# Substitutions in a minibinder for an Acidobacteriaceae NIPSNAP protein

Target, a NIPSNAP protein from Acidobacteriaceae: MTDHEVTPTITRRSALTGLGAAAVLPMLMGAARGGATAGVGPETVYELRIYHCNDGKLPPLLERFKKREVKIFERLGMHPVAFWTSLEAPDAGQTLTYMLRHPSREAMDAAWKAFSADPEWLVVKAETEKNGALVAKHDHMYLKLTDFSLAP

Starting minibinder: SEEEEMSEEQREEQIMEIKEMIEKVKINMDIIKSMIKKAKKKGDKEALKALKEALEEAKEALEELEEILEEVINQ

The predicted pose of the binder on its target:
Amino acid sequence: MTDHEVTPTITRRSALTGLGAAAVLPMLMGAARGGATAGVGPETVYELRIYHCNDGKLPPLLERFKKREVKIFERLGMHPVAFWTSLEAPDAGQTLTYMLRHPSREAMDAAWKAFSADPEWLVVKAETEKNGALVAKHDHMYLKLTDFSLAP
Amino acid sequence: SEEEEMSEEQREEQIMEIKEMIEKVKINMDIIKSMIKKAKKKGDKEALKALKEALEEAKEALEELEEILEEVINQ
């Protein structure tokens, strides 16, 4: 499998930045070097997010995540842990719950700043929401992994 | 194009949001251009290649956002 890990020159040590001087390039280069798959340590931050959709908008939101948004997270060093939909009313059919992992709070803040101004993301958001927003509101929590967890 | 299910107020908000997105991309492009100048001065060819690719992607995104904006304006 050396081709798929060694070939991409952009994913190496290029200057990964978010919006502004530090935010323009994908954080994936830094995350790949920092080991996104091995990036659990004492400063690791987990982020639980719950998107509450406008009526009828969960299916297009799921499609956006599946086709575009998750890849953008990965490129920017925002490690996806898991994505769930709810089993019970009233959230069933209306919510997307997901978890991201970040190497630190500073990395998380930089990644969200980069995401909010990412040209690919901005096009995706504008395209998918030109007839109205998909998400009405969201909740989030910042979490630290306990020492008895089996490490997601 | 039709104003399918958006109110005029919602449409105006969407237009404003897309205009803000366009401004973010333009600011991002200026920053990339500055970083390109620095990478050239340092002779950092890997960074220069990546930055030039990022600039082209931003230019394409700007064109797409402008098209989407026109679509929403003409709904």
């Amino acid at each position: 499998m050396t081709d798929h890990e060694v070939t991409p020159t952009i994913t190496r040590r290029s200057a990964l930045t978010g919006l502004g001087a530090a935010a323009v390039l994908p954080m994936l280069m830094g995350a790949a070097r920092g080991g996104a798959t091995a990036g659990v340590g004492p400063e690791t931050v987990y982020e639980l997010r719950i998107y509450h959709c406008n009526d009828g908008k969960l299916p297009p939101l799921l499609e956006r995540f599946k086709k575009r948004e998750v890849k953008i997270f990965e490129r920017l060093g925002m490690h996806p842990v898991a994505f769930w939909t709810s089993l019970e009313a009233p959230d069933a059919g209306q919510t997307l719950t997901y978890m991201l992992r970040h190497p630190s709070r500073e990395a998380m803040d930089a990644a969200w700043k980069a995401f909010s101004a990412d040209p690919e993301w901005l096009v995706v958001k504008a395209e998918t929401e030109k007839n109205g927003a998909l998400v009405a509101k969201h909740d989030h929590m910042y979490l630290k992994l306990t020492d008895f967890s089996l490490a997601p | 194009s039709e104003e399918e299910e958006m109110s005029e107020e919602q449409r105006e908000e969407q237009i404003m949001e897309i205009k803000e997105m366009i401004e973010k991309v333009k600011i991002n492009m200026d920053i990339i251009k500055s970083m390109i100048k620095k990478a050239k001065k340092k002779g950092d060819k890997e960074a220069l290649k990546a930055l030039k690719e990022a600039l082209e992607e931003a230019k394409e995104a700007l064109e797409e956002l402008e098209e989407i904006l026109e679509e929403v304006i003409n709904q």

All structures and outcomes here are computational predictions, not measurements.

## Trial 1: A54Q

Q: Is predicted binding gained or reduced with A54Q?

A: Gained. Neither alanine nor glutamine at this site in the binder's second helix steadily touches the target. The binder shifts, and its Glu71 stops packing on target Lys130 and approaches the like-charged Glu127, which hardly explains the gain. This design becomes the template, the best so far and the basis for further substitutions.

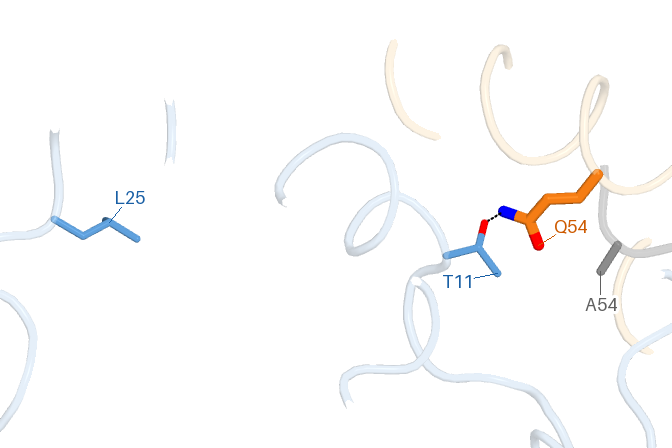
A54Q near target Thr11 and Leu25, with the old side chain gray, the new one orange and target residues blue. Only one of the repeated predictions is pictured each time, with dashes for its possible hydrogen bonds; the description keeps to bonds found in a majority of the models.

## Trial 2: I68Q

Q: How does I68Q look for predicted binding?

A: Very poor; binding deteriorates sharply. In the template, Ile68 of the second helix packs against target Ala126 and Glu127. Glutamine leaves no reliable pose, suggesting that a polar amide cannot replace this hydrophobic contact.

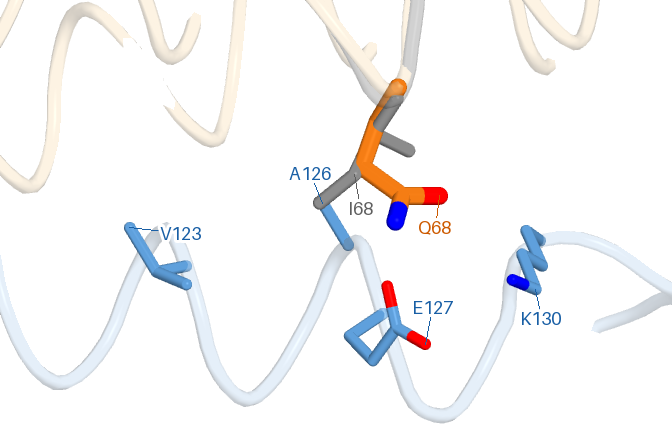
I68Q overlaid on the earlier pose, with target Val123, Ala126, Glu127 and Lys130.

## Trial 3: Q54D

Q: With Q54D, is modelled binding tightened or loosened?

A: Loosened, by the look of it. Aspartate, like glutamine, makes no lasting target contact. Its weaker tendency to form helices might matter, but the contacts offer no explanation. Gln54 stays.

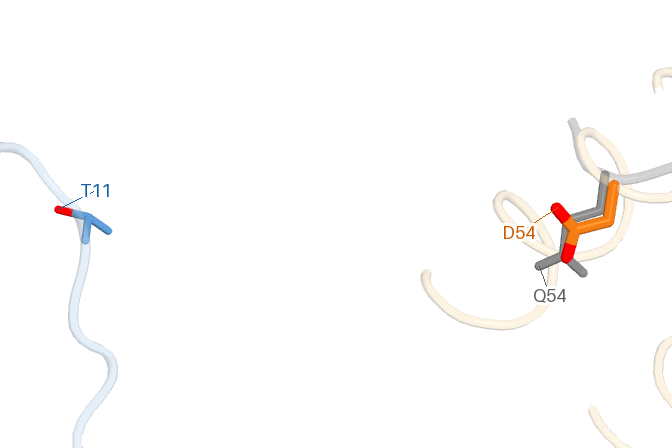
Q54D with target Thr11.

## Trial 4: Q54Y

Q: Is predicted binding gained or reduced with Q54Y?

A: Neither; it's about unchanged. Tyrosine reaches target Met27 and Pro119, which glutamine does not. As the pose shifts, binder Glu17 gains a salt bridge to target Lys125, but binder Lys24 trades Leu122 for Ala117 and binder Val25 leaves Pro119. Gains and losses may cancel, and Gln54 remains.

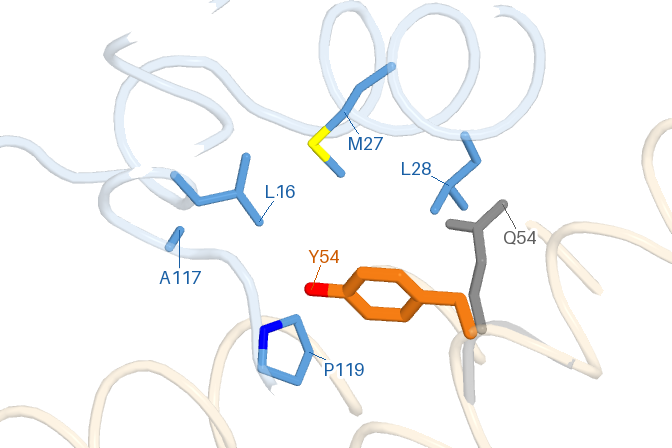
Q54Y with target Leu16, Met27, Leu28, Ala117 and Pro119.

## Trial 5: I68Y

Q: How does I68Y look for predicted binding?

A: Very poor; binding falls steeply, and no dependable pose emerges. Tyrosine's large ring probably cannot fit where isoleucine meets target Ala126 and Glu127. Together with I68Q, this suggests a need for a compact, nonpolar side chain.

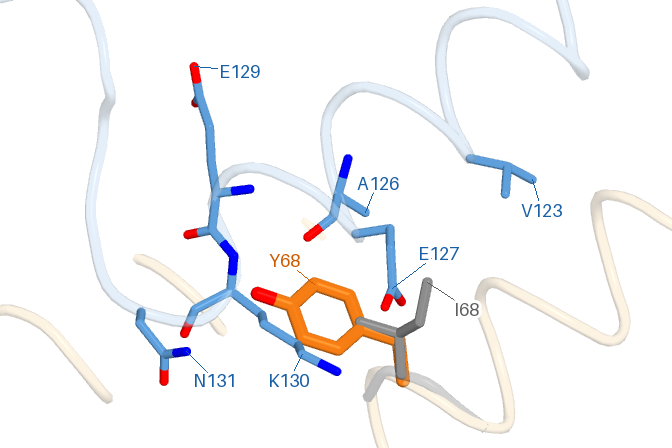
I68Y overlaid on the earlier pose, with target Val123, Ala126, Glu127, Glu129, Lys130 and Asn131.

## Trial 6: I27V/L65I

Q: With I27V/L65I, is modelled binding tightened or loosened?

A: Loosened, it appears. Binder position 27, in the first helix, has no steady target contact either way. In the second helix, Ile65 keeps leucine's contacts with target Leu122 and Val123 and adds Ala126. However, binder Lys24 loses its hydrogen bond to the target's Ser116 backbone, and binder Val25 moves from Pro119 to Leu122. Either substitution could be responsible, and neither is kept.

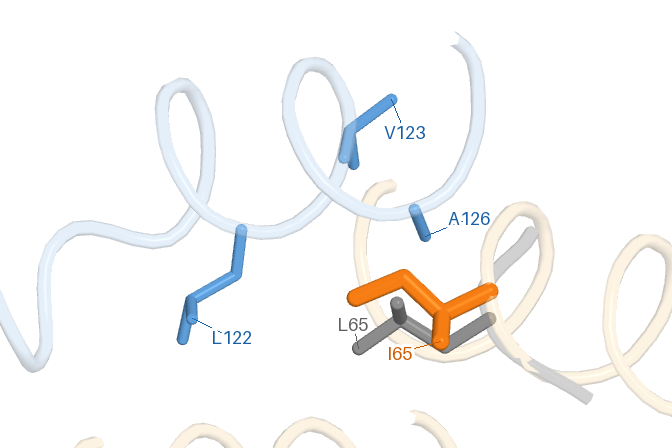
L65I with target Leu122, Val123 and Ala126.

## Trial 7: M21K

Q: Is predicted binding gained or reduced with M21K?

A: Greatly reduced. Met21, in the first helix, rests on target Leu122, Lys125 and Ala126. Lysine loses Ala126 and brings a positive charge beside Lys125, a likely source of repulsion. Binder Gln14 also loses its hydrogen bond to the target's Glu129 backbone, and binder Val25 leaves Pro119.

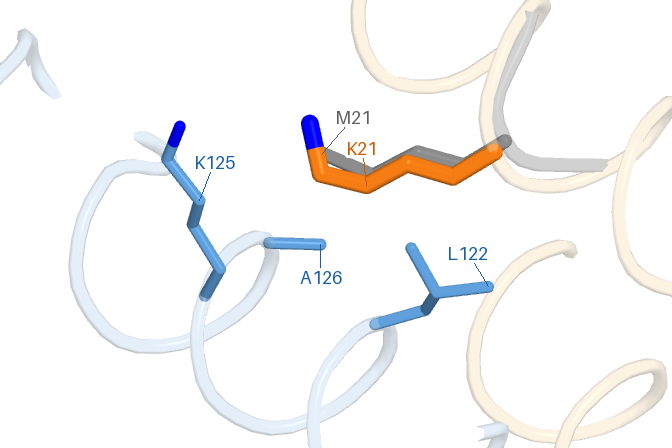
M21K with target Leu122, Lys125 and Ala126.

## Trial 8: M21A/I32F

Q: How does M21A/I32F look for predicted binding?

A: Promising: binding improves. Ala21 retains only the contact with target Leu122, while binder position 32 has no steady contact before or after. In the shifted pose, binder Glu17 forms a salt bridge with target Lys125, binder Met6 packs on Lys130, and binder Gln14 exchanges its Glu129 hydrogen bond for packing on Gly132. A smaller residue may let the helix settle differently, though the two substitutions' effects cannot be separated. Both enter the template.

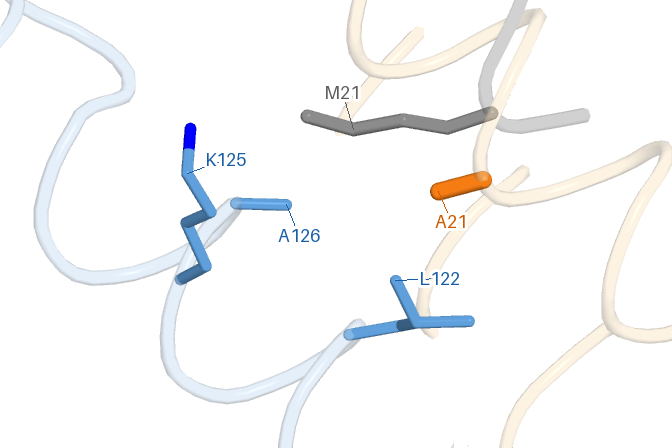
M21A with target Leu122, Lys125 and Ala126.

## Trial 9: A50E

Q: With A50E, is modelled binding tightened or loosened?

A: Seemingly neither. Ala50, in the second helix, has no steady target contact, and glutamate only grazes target Thr11, probably too lightly to matter. The template stands.

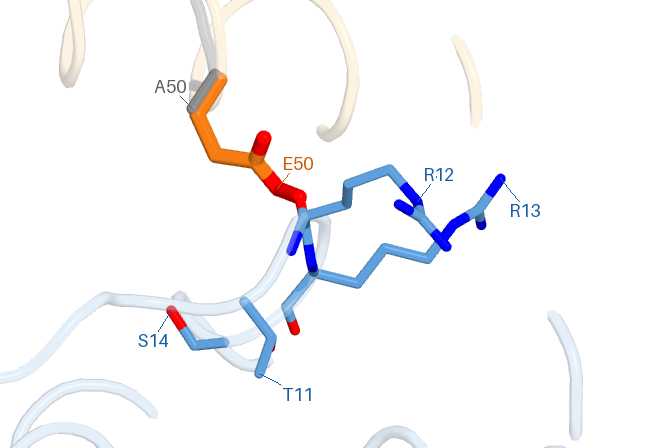
A50E with target Thr11, Arg12, Arg13 and Ser14.

## Trial 10: A58N

Q: Is predicted binding gained or reduced with A58N?

A: Gained. Ala58, in the second helix, only brushes target Pro119, whereas asparagine packs against it. The longer side chain plausibly fills a gap beside the proline ring, even though binder Val25 loses its own contact there. Asn58 joins the template.

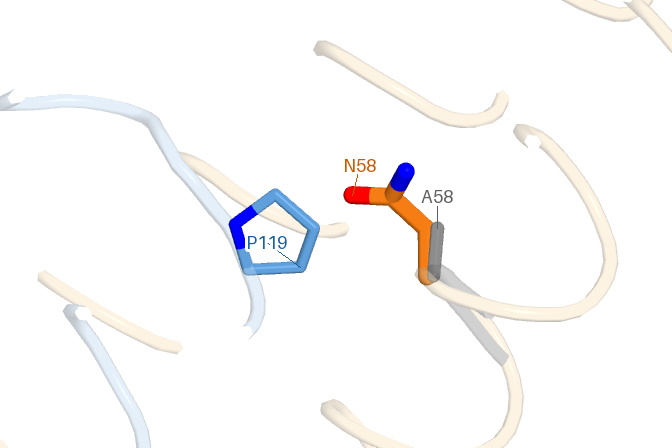
A58N with target Pro119.

## Trial 11: M6F

Q: How does M6F look for predicted binding?

A: Unremarkable, with binding about unchanged. Met6, in a loop near the binder's N-terminus, lies against target Lys130, Asn131 and Gly132. Phenylalanine holds none of these contacts, so they seem to contribute little. Met6 stays.

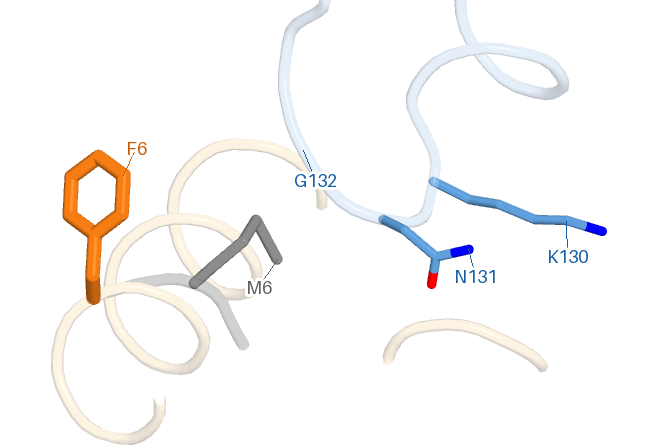
M6F with target Lys130, Asn131 and Gly132.

## Trial 12: I27Y/E57G

Q: With I27Y/E57G, is modelled binding tightened or loosened?

A: Apparently neither. Binder position 27 still makes no steady contact. In the second helix, Glu57 skims target Pro119, while glycine skims Thr17 and Gly18. Binder Asn28 and Ile31 pick up contacts around target Gly20 and Ala21, without evident benefit. The pair is not adopted.

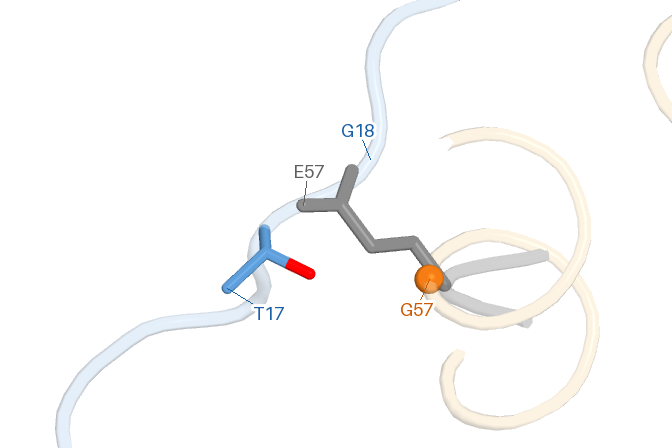
E57G with target Thr17 and Gly18.

## Trial 13: V25R

Q: Is predicted binding gained or reduced with V25R?

A: Sharply reduced. Val25, in the first helix, lightly touches target Leu122. Arginine forms a salt bridge with target Asp118, and packs on Ala114 and Ala117 while hydrogen-bonding to their backbones. But these contacts belong to a different pose, which also puts it near the target's positive Arg75. The long, charged side chain probably does not fit the original arrangement.

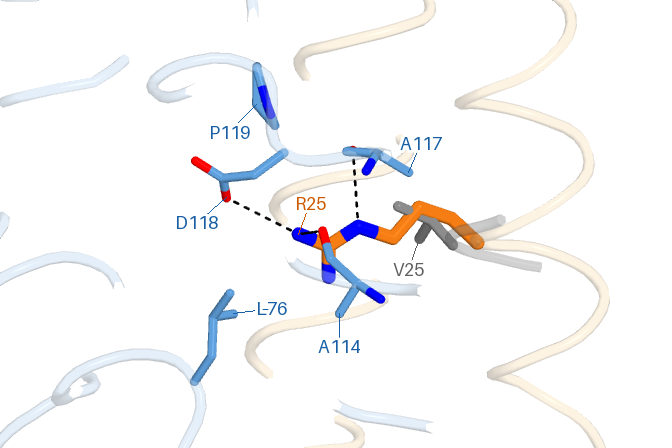
V25R with target Leu76, Ala114, Ala117, Asp118 and Pro119.

## Trial 14: N28S

Q: How does N28S look for predicted binding?

A: Unremarkable, with little change. Asn28, in the first helix, hydrogen-bonds to the backbone of target Ala117, which the shorter serine scarcely reaches. Binder Gln75 also loses its bond to the target's Lys130 backbone. Neither bond seems essential, but the template keeps Asn28.

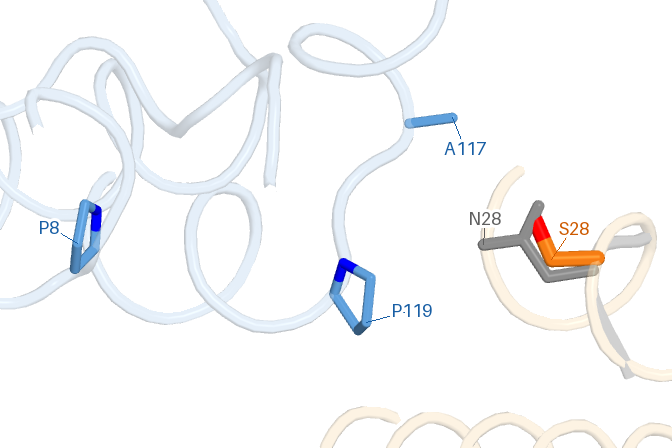
N28S with target Pro8, Ala117 and Pro119.

## Trial 15: A21R

Q: With A21R, is modelled binding tightened or loosened?

A: Greatly loosened, by the look of it. Ala21 sits against target Leu122, and with arginine no pose is trustworthy. As with lysine, a positive charge probably clashes with the nonpolar Leu122 and the nearby Lys125 of the target.

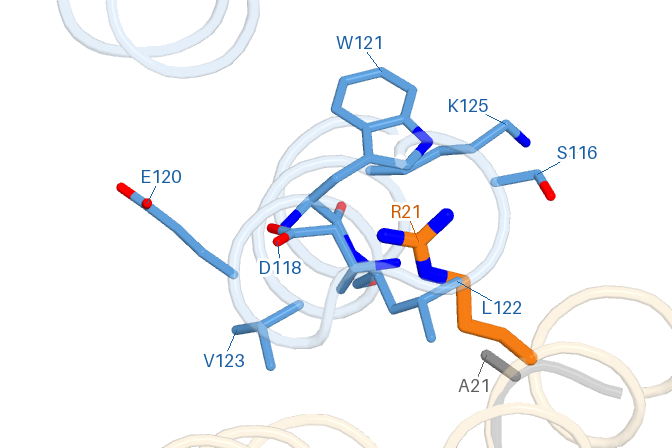
A21R overlaid on the earlier pose, with target Ser116, Asp118, Glu120, Trp121, Leu122, Val123 and Lys125.

## Trial 16: E17V/E64K

Q: Is predicted binding gained or reduced with E17V/E64K?

A: Neither; it's much the same. In the first helix, valine gives up Glu17's salt bridge to target Lys125, along with its unfavorable closeness to Glu129. In the second, Lys64 keeps glutamate's packing on target Val123 and adds a salt bridge to Glu127. One ion pair may offset the other. The template is unchanged.

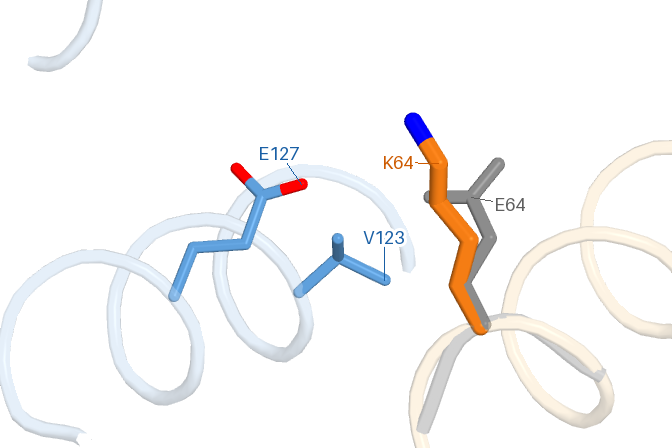
E64K with target Val123 and Glu127.

## The final design

The best design carries M21A/I32F/A54Q/A58N and is predicted to bind far better than the starting one.

Final minibinder: SEEEEMSEEQREEQIMEIKEAIEKVKINMDIFKSMIKKAKKKGDKEALKALKEQLEENKEALEELEEILEEVINQ

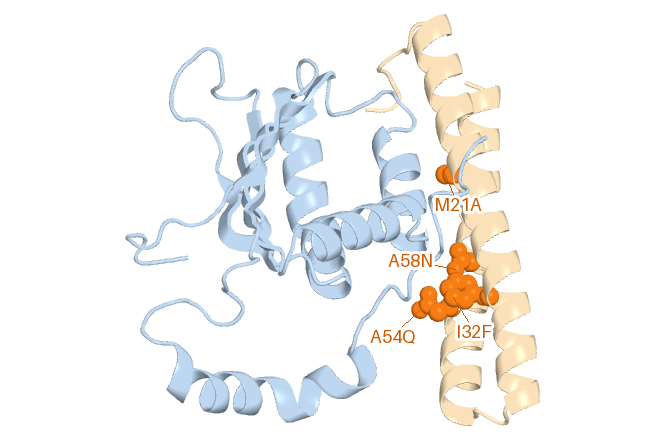
The final complex, with the target pale blue, the binder pale orange and side chains that differ from the start as orange spheres.

## What this target wants

The predictions favor two binder helices laid against the target from Ser116 to Gly132. Compact nonpolar side chains carry the center: binder Ile68 on target Ala126 and Glu127, Leu65 on Leu122 and Val123, Ala21 on Leu122, and Ala61 on Pro119. Asparagine at binder position 58 suits Pro119 better than alanine does. Glutamine or tyrosine is favored over aspartate at position 54, for reasons the contacts leave unclear.

The edges appear more forgiving. Binder Glu17 and Glu71 pair with target Lys125 and Lys130, and binder Lys24, Asn28 and Gln75 bond to the target backbone. Yet designs lacking Glu17, Asn28 or Met6 fare about as well in the predictions.

The predictions argue most strongly against lysine or arginine at binder position 21, arginine at 25, and glutamine or tyrosine at 68. Extra contacts alone are a poor guide, especially when making them displaces the binder.